The target was a DUF7793 domain-containing protein from Echinicola, possibly a single domain of it: MQYITTNTQEFQLLDNGIIFSRVLPNKYLELEDGRENLKAVATLAPGKRVAIVVDISQAKGISKECRALYGTKQCAEIQYAAGIVAKSKFSKLLGKFFLGFNKPLFPIRLFSDSTMAMEWLKTMKDDEKK

The starting binder was a 124-residue nanobody (VHH): EVQLVESGGGVVQPGGSLRLSCAASGFTFSIFVMYWYRQAAGIERELIAAITSSGSASYVDSVKGRFTISRDNSENTMYLQMNSLRAEDTGLYYCARMNILRVRVAGEDDFYSWGQGTLVTVSS

The two are predicted to dock like this:
Amino acid sequence: MQYITTNTQEFQLLDNGIIFSRVLPNKYLELEDGRENLKAVATLAPGKRVAIVVDISQAKGISKECRALYGTKQCAEIQYAAGIVAKSKFSKLLGKFFLGFNKPLFPIRLFSDSTMAMEWLKTMKDDEKK
Amino acid sequence: EVQLVESGGGVVQPGGSLRLSCAASGFTFSIFVMYWYRQAAGIERELIAAITSSGSASYVDSVKGRFTISRDNSENTMYLQMNSLRAEDTGLYYCARMNILRVRVAGEDDFYSWGQGTLVTVSS
Repeated sequence: MQYITTNTQEFQLLDNGIIFSRVLPNKYLELEDGRENLKAVATLAPGKRVAIVVDISQAKGISKECRALYGTKQCAEIQYAAGIVAKSKFSKLLGKFFLGFNKPLFPIRLFSDSTMAMEWLKTMKDDEKK
Repeated sequence: EVQLVESGGGVVQPGGSLRLSCAASGFTFSIFVMYWYRQAAGIERELIAAITSSGSASYVDSVKGRFTISRDNSENTMYLQMNSLRAEDTGLYYCARMNILRVRVAGEDDFYSWGQGTLVTVSS
């Protein structure tokens, strides 16, 4: 399966092993949404850590509890790098809030362009074992 | 081959209504989140609504309460009911779904499969 949806996001596994995802319009991410979304990522790439692009441009927000989930060891066992795409003024602020957690266990960067995020992630594939 | 064909656009006065259709073929329509976008002259396409495979709808604030997205999975068709139309709703309306991407993409539009669009003009 190369495509999965959750209540808040859609996910696609690309030919190069990167996942592209988008938060559905006007969705606010609670902790349980974050858990559902991590499960979807794990289902798309079972037994492997992945790099992911998440376009949050249309997201309404994210709770502190949901944000904290992405700083956990559980998340780091699923994802080894993430590019956050934010095209609007509001979503850029949301992206900065997301990036503000104290101890990320893998590289996370904010982009205004999904293509730039994808190109950055292609350079990150080599660190999943370290 | 993914094909998306929009129809139902036209000229309408402010406060009027239009119903757009998107006929889909070449993929399993029932499993995909489907989107409506619009594009005013000189502006990038903007997302306005999405509908999940199970029929759960989401809207951007500018159309919420005025537009209704729906789908008929047995007919492979998505709809956009537009009420209380305003001049700012003028533009080309596209349906879209997330593309199955290959190794290289040229830009943001390559992340989605698009229809050709249907023109909505709101003028008095």

The site centred on target strand residues Tyr3, Glu10, Gln12, Phe20 and Arg22, which met the binder's CDR1, CDR3 and framework Tyr37. The binder's CDR2 and Leu47 covered target loop residue Pro25, while CDR3 also reached target Lys87 and a helix bearing Ser114 and Met118. Numbering is sequential along each chain and follows no antibody scheme. All structures and binding outcomes here came from computation, and none was measured.

The binder change p.Phe111Trp ranked worse than the starting design. In CDR3, Phe111 had rested against target Phe20, Ser114 and Met118. Tryptophan lost Met118, and binder Glu108 no longer packed against target Lys87, suggesting that the larger ring fitted poorly between strand and helix.

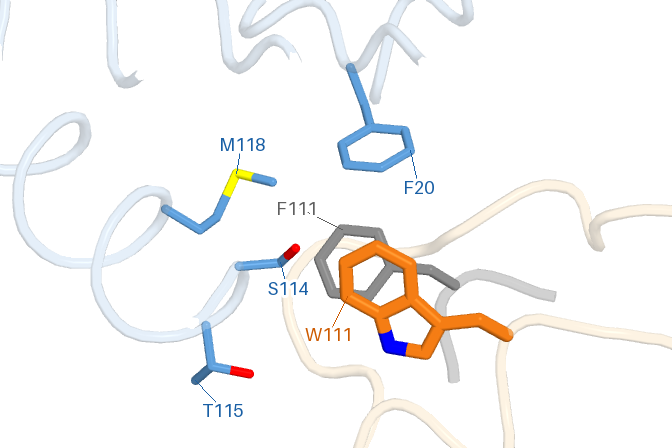
The change p.Phe111Trp, with the old side chain in gray, the new in orange, and target Phe20, Ser114, Thr115 and Met118 in blue. Only one of the repeated predictions is pictured each time, with dashes for its possible hydrogen bonds; only those that persist from model to model count as bonds in the text.

The CDR3 variant p.Ile100Asn/p.Arg102Lys/p.Tyr112Gly brought a large predicted loss. The Ile100 backbone had hydrogen-bonded to target Gln12, Arg102 had grazed target Asp15, and Tyr112 had both bonded to and leaned on target Arg22. The variant could not be placed reliably. Removal of the tyrosine side chain was a plausible cause, but was not isolated.

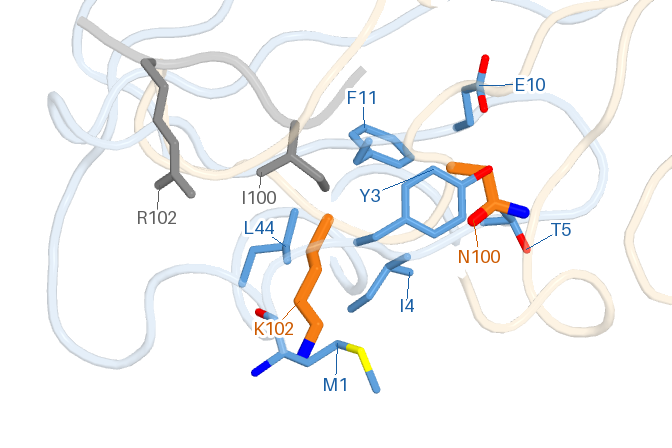
The changes p.Ile100Asn/p.Arg102Lys, overlaid on the earlier pose, with target Tyr3, Thr5 and Glu10.

The combination p.Val33Asp/p.Ser58Phe/p.Ile100Thr was predicted to be severely damaging. No dependable complex emerged. In CDR1, Val33 had sat against target Thr5, Glu10 and Leu24, where aspartate might be repelled by the glutamate. In CDR2, phenylalanine lacked the hydroxyl through which Ser58 had bonded to the target Pro25 backbone. Either change, or the smaller, more polar Thr100, could have contributed.

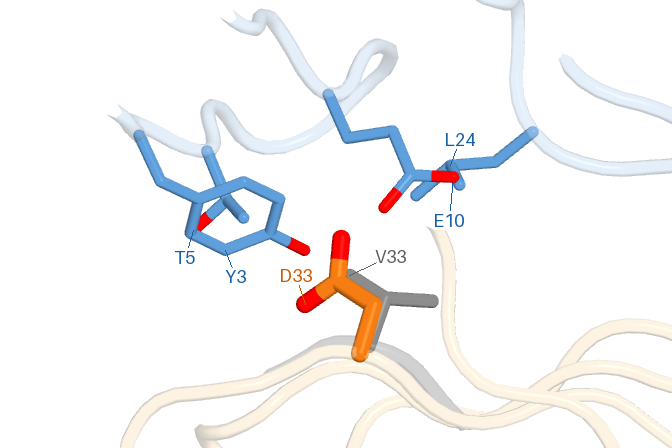
The change p.Val33Asp, overlaid on the earlier pose, with target Tyr3, Thr5, Glu10 and Leu24.

Reversing a CDR3 charge with p.Glu108Arg gave a predicted loss. Glutamate had formed a salt bridge with target Lys87 and hydrogen bonds to the side chain and backbone of target Ser114, whereas arginine only brushed target Thr115. Those bonds apparently outweighed any repulsion from nearby target Asp55 and Asp113.

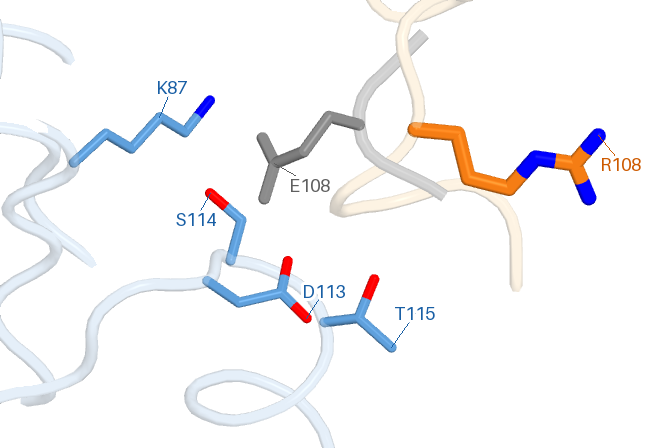
The change p.Glu108Arg beside target Lys87, Asp113, Ser114 and Thr115.

The variant p.Phe32His/p.Tyr35Phe/p.Ile100Leu ranked far worse. Its placement on the target was uncertain. Phenylalanine at CDR1 position 35 could not supply tyrosine's hydrogen bond to target Glu10. However, binder Phe32, which had lain against target Tyr3, and Ile100 changed too, so the hydroxyl alone could not be blamed.

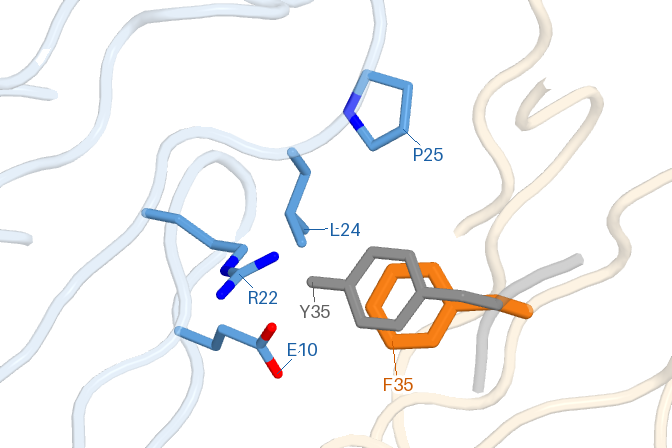
The change p.Tyr35Phe with target Glu10, Arg22, Leu24 and Pro25.

On its own, p.Tyr35Val produced a large predicted loss. Tyrosine had bonded to target Glu10 while packing against it and target Arg22 and Leu24. No reliable model was obtained with valine, which was probably too short to span these residues and offered no polar tip.

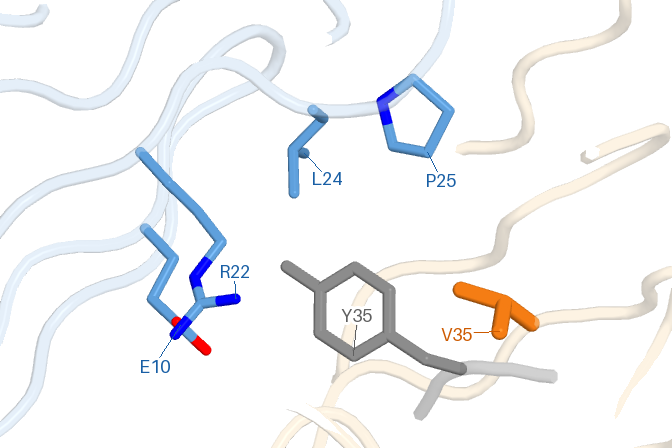
The change p.Tyr35Val with target Glu10, Arg22, Leu24 and Pro25.

In CDR3, p.Met98Tyr was predicted to be damaging. Tyrosine kept methionine's contacts with target Tyr3, Glu10, Gln12 and Phe20 and added hydrogen bonds to the target backbone at Phe20 and Ser21. The contacts did not explain the loss, although a flexible chain may have suited this space better than a rigid ring.

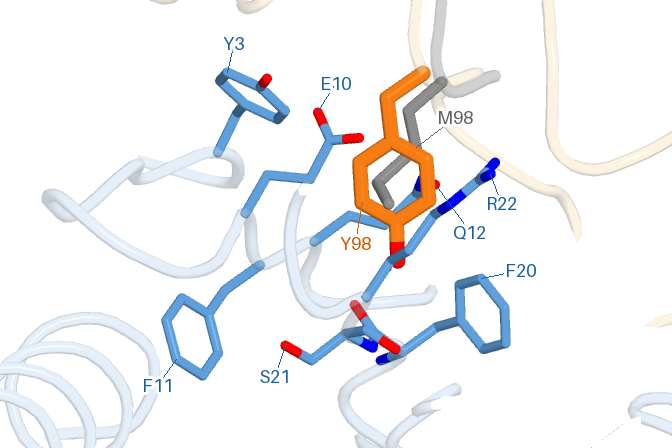
The change p.Met98Tyr among target Tyr3, Glu10, Gln12, Phe20 and Ser21.

The CDR3 change p.Ala106Ser ranked better, and this variant became the current lead. Neither residue held a lasting contact with the target, and binder Val33 ceased packing against target Thr5. The interface therefore offered no explanation for the predicted gain.

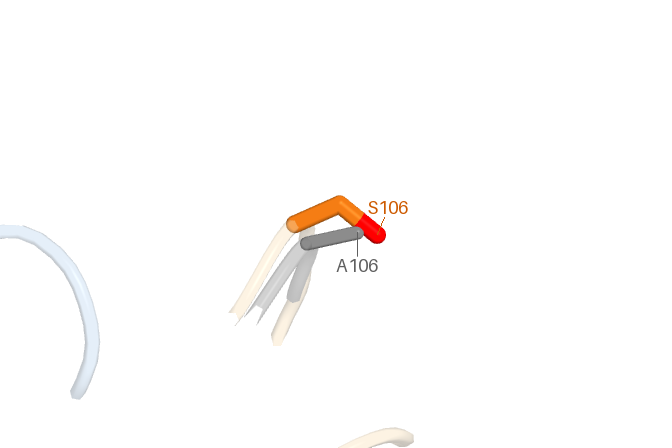
The change p.Ala106Ser, with no target residue close enough to be drawn.

Made on that lead, p.Ser58Gln/p.Tyr59Arg/p.Leu101Met gave a predicted loss. In CDR2, Gln58 lay against target Pro25 and Lys27 but lacked serine's hydrogen bond, while the Arg59 backbone gained one to target Asn26. In CDR3, position 101 remained peripheral and Val103 lost its contact with target Asn16. These effects could not be separated.

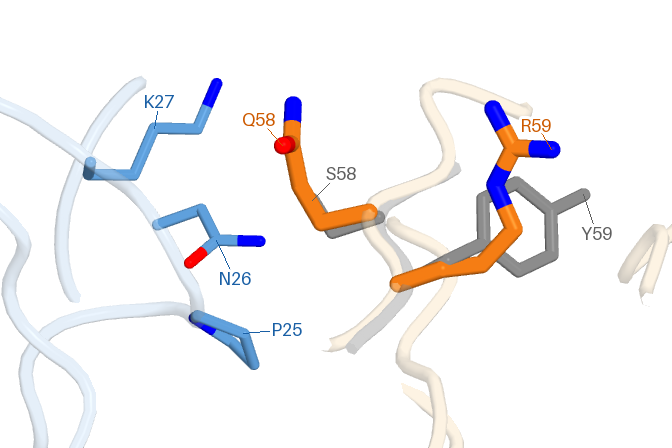
The changes p.Ser58Gln/p.Tyr59Arg beside target Pro25, Asn26 and Lys27.

Together, p.Ala57Pro/p.Arg102Ala/p.Gly107Asn were predicted to be advantageous, and all three joined Ser106 in the current lead. Ala102 settled against target Asp15, whereas arginine had made no persistent contact in the preceding lead. CDR2 position 57 stayed out of the interface, and CDR3 position 107 still only skimmed target Thr115. The new packing may have helped, as may stiffer loops, but no change was tested alone.

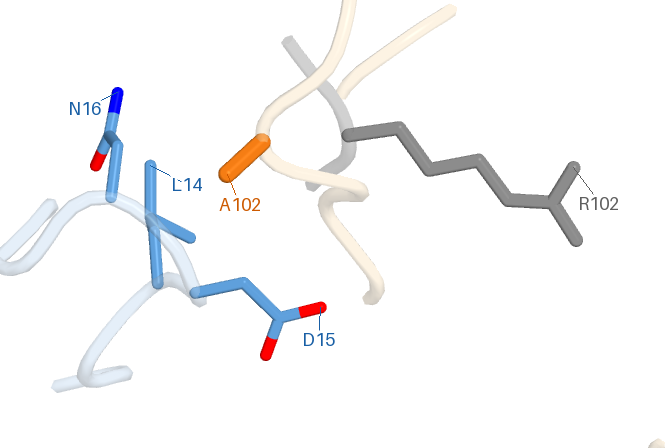
The change p.Arg102Ala near target Leu14, Asp15 and Asn16.

The variant p.Val33Ile/p.Ser56Leu/p.Ile100Phe ranked worse than the current lead. Ile33 reproduced valine's contacts, while CDR2 lost both a faint contact from position 56 to target Lys27 and the Ser58 bond to target Pro25. Phe100 still engaged target Gln12 but gave up isoleucine's packing against target Leu14 and Phe20. Poorer coverage of that hydrophobic patch was one possible cause.

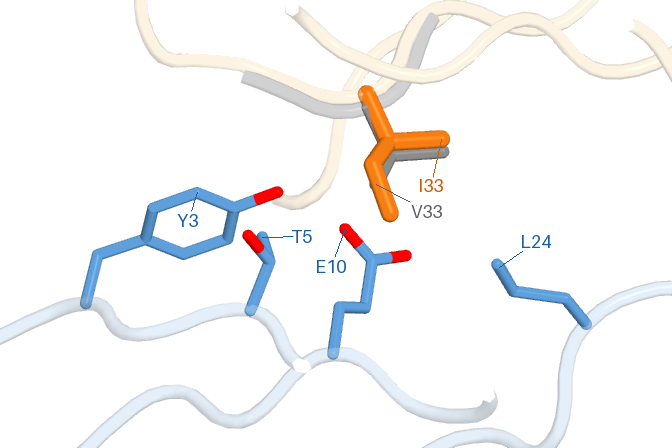
The change p.Val33Ile with target Tyr3, Thr5, Glu10 and Leu24.

With p.Tyr112Leu came a predicted loss. Leucine still lay against target Arg22 but could not hydrogen-bond to it, and binder Tyr35 lost its packing there. New contacts from binder Met98 and Glu108 did not compensate. The target arginine seemed to favor an aromatic partner with a hydroxyl over a purely aliphatic one.

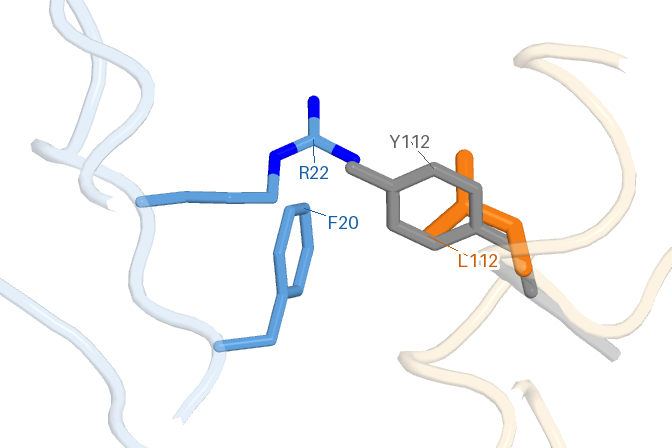
The change p.Tyr112Leu beside target Phe20 and Arg22.

The combination p.Val33Ala/p.Ala102Arg/p.Ser106Leu ranked far worse. Ala33 kept the backbone bond to target Tyr3 but no longer reached target Thr5, Glu10 or Leu24, and Arg102 only grazed target Asp15. The bonds from binder Tyr37 to target Arg22 and from binder Ile100 to target Gln12 also disappeared. Despite new contacts, including Leu106 against target Met118, the centre of the interface appeared to have loosened.

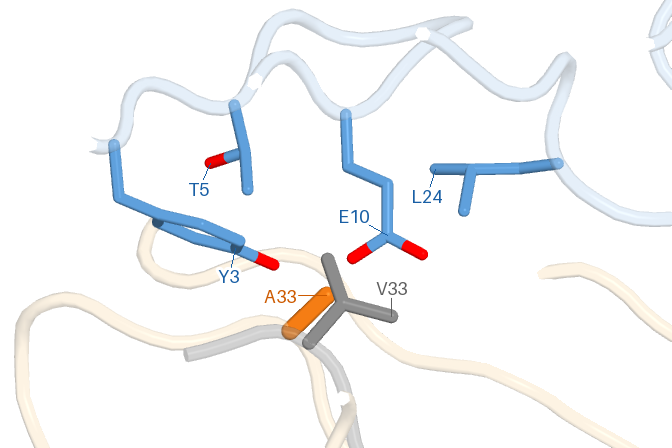
The change p.Val33Ala with target Tyr3, Thr5, Glu10 and Leu24.

The CDR3 variant p.Leu101Asp/p.Ala102Arg/p.Glu108Arg was predicted to be damaging. Neither Asp101 nor Arg102 engaged the target steadily, and the Ile100 backbone bond to target Gln12 was lost. Arg108 gave up the bonds to target Ser114 and set a positive charge near target Lys87. This agreed with the result for that change alone, though the others may have contributed.

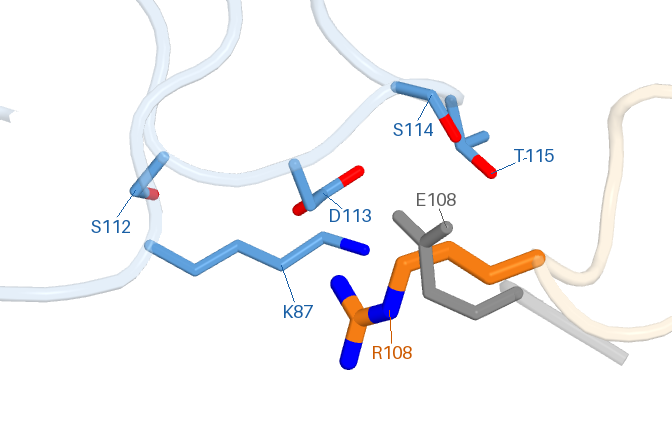
The change p.Glu108Arg near target Lys87, Asp113 and Ser114.

The single change p.Tyr35Arg led to a large predicted loss. It yielded no trustworthy complex. Arginine might have paired with target Glu10, but tyrosine had also lain against target Arg22, where a positive charge would probably be repelled. A neutral ring with a hydroxyl seemed to suit both neighbours.

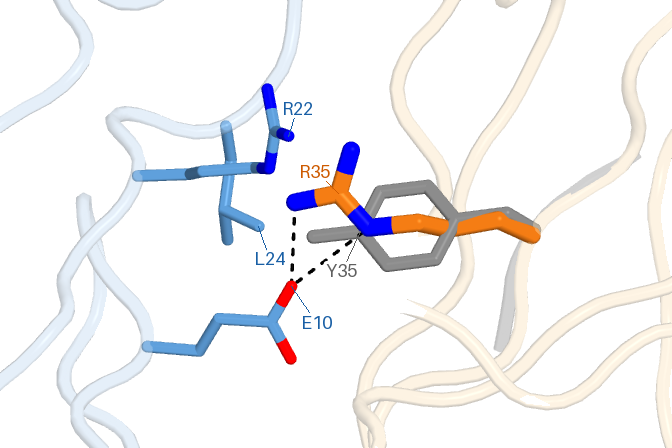
The change p.Tyr35Arg with target Glu10, Arg22 and Leu24.

In CDR1, p.Phe32Leu was predicted to be tolerated, ranking about level with the current lead, and was not carried forward. Leucine preserved the contact with target Tyr3, suggesting that hydrophobic bulk sufficed without an aromatic ring. Elsewhere, binder Met98 and Tyr112 gained packing while binder Ser58 lost its hydrogen bond.

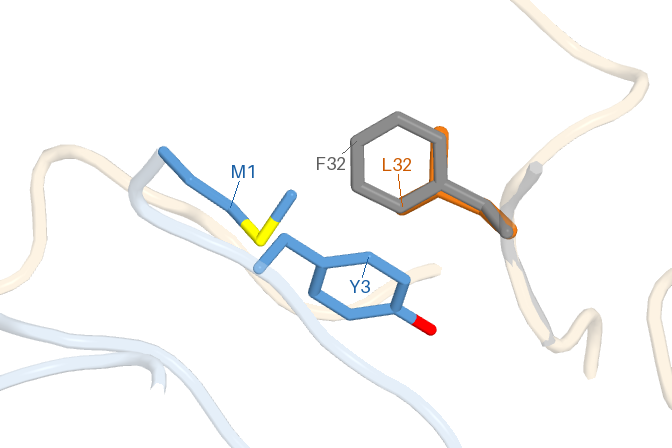
The change p.Phe32Leu beside target Met1 and Tyr3.

The CDR3 change p.Val103Thr gave a predicted gain and entered the current lead. Valine's backbone had bonded to target Lys122, whereas threonine made no lasting target contact, so the contacts did not account for the result. A polar residue of similar shape may simply have suited this peripheral position.

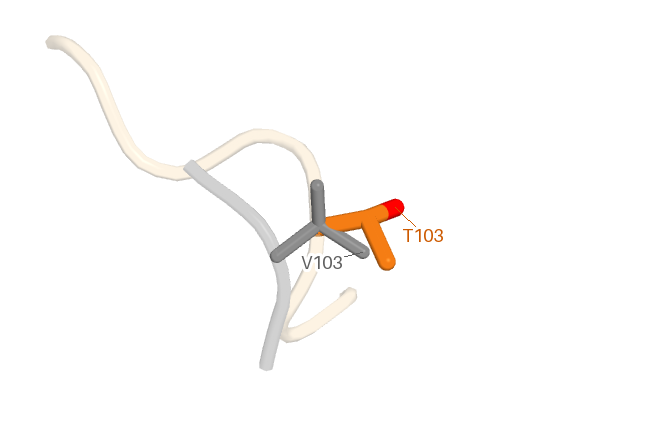
The change p.Val103Thr, with no target residue near enough to be shown.

The change p.Asn99Asp ranked worse. This CDR3 asparagine had lightly touched target Met1 and Gln12. Aspartate retained only the faint contact with Gln12, against which binder Met98 now packed. Such small shifts left the loss unexplained, although the added charge may have been unfavorable.

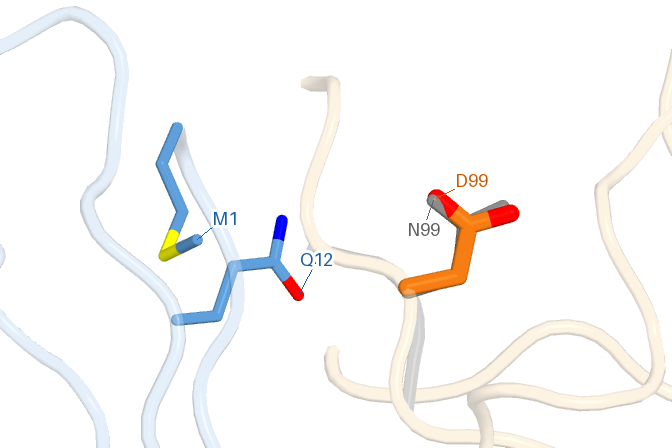
The change p.Asn99Asp near target Met1 and Gln12.

The best design overall carried p.Ala57Pro/p.Arg102Ala/p.Val103Thr/p.Ala106Ser/p.Gly107Asn. It ranked far better than the start, and its interface was predicted with confidence.

Its sequence was: EVQLVESGGGVVQPGGSLRLSCAASGFTFSIFVMYWYRQAAGIERELIAAITSSGSPSYVDSVKGRFTISRDNSENTMYLQMNSLRAEDTGLYYCARMNILATRVSNEDDFYSWGQGTLVTVSS

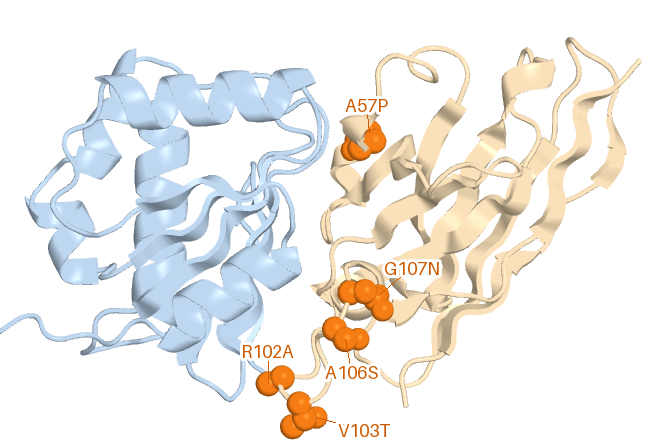
The whole final complex, with the target in pale blue, the binder in pale orange and side chains that differ from the start as orange spheres.

The predictions favored keeping the central contacts and varying the loop margins, where all the retained changes lay. On the target strands, they favored binder Tyr35 against target Glu10 and Arg22, with binder Tyr37 and Tyr112 also hydrogen-bonding to that arginine. Hydrophobic binder residues surrounded these: phenylalanine or leucine at 32 on target Tyr3, flexible Met98 on target Glu10 and Phe20, and Phe111 between target Phe20 and Met118. Binder position 108 was best kept acidic, facing target Lys87 and Ser114. Combined changes gave less direct support for binder Val33 on target Thr5 and Leu24, binder Ile100 on target Gln12, Leu14 and Phe20, and the small hydroxyl-bearing Ser58 at target Pro25. The predictions disfavored replacing binder Tyr35 or Tyr112, placing bulkier aromatics at 98 or 111, and introducing a negative charge at 99 or a positive one at 108.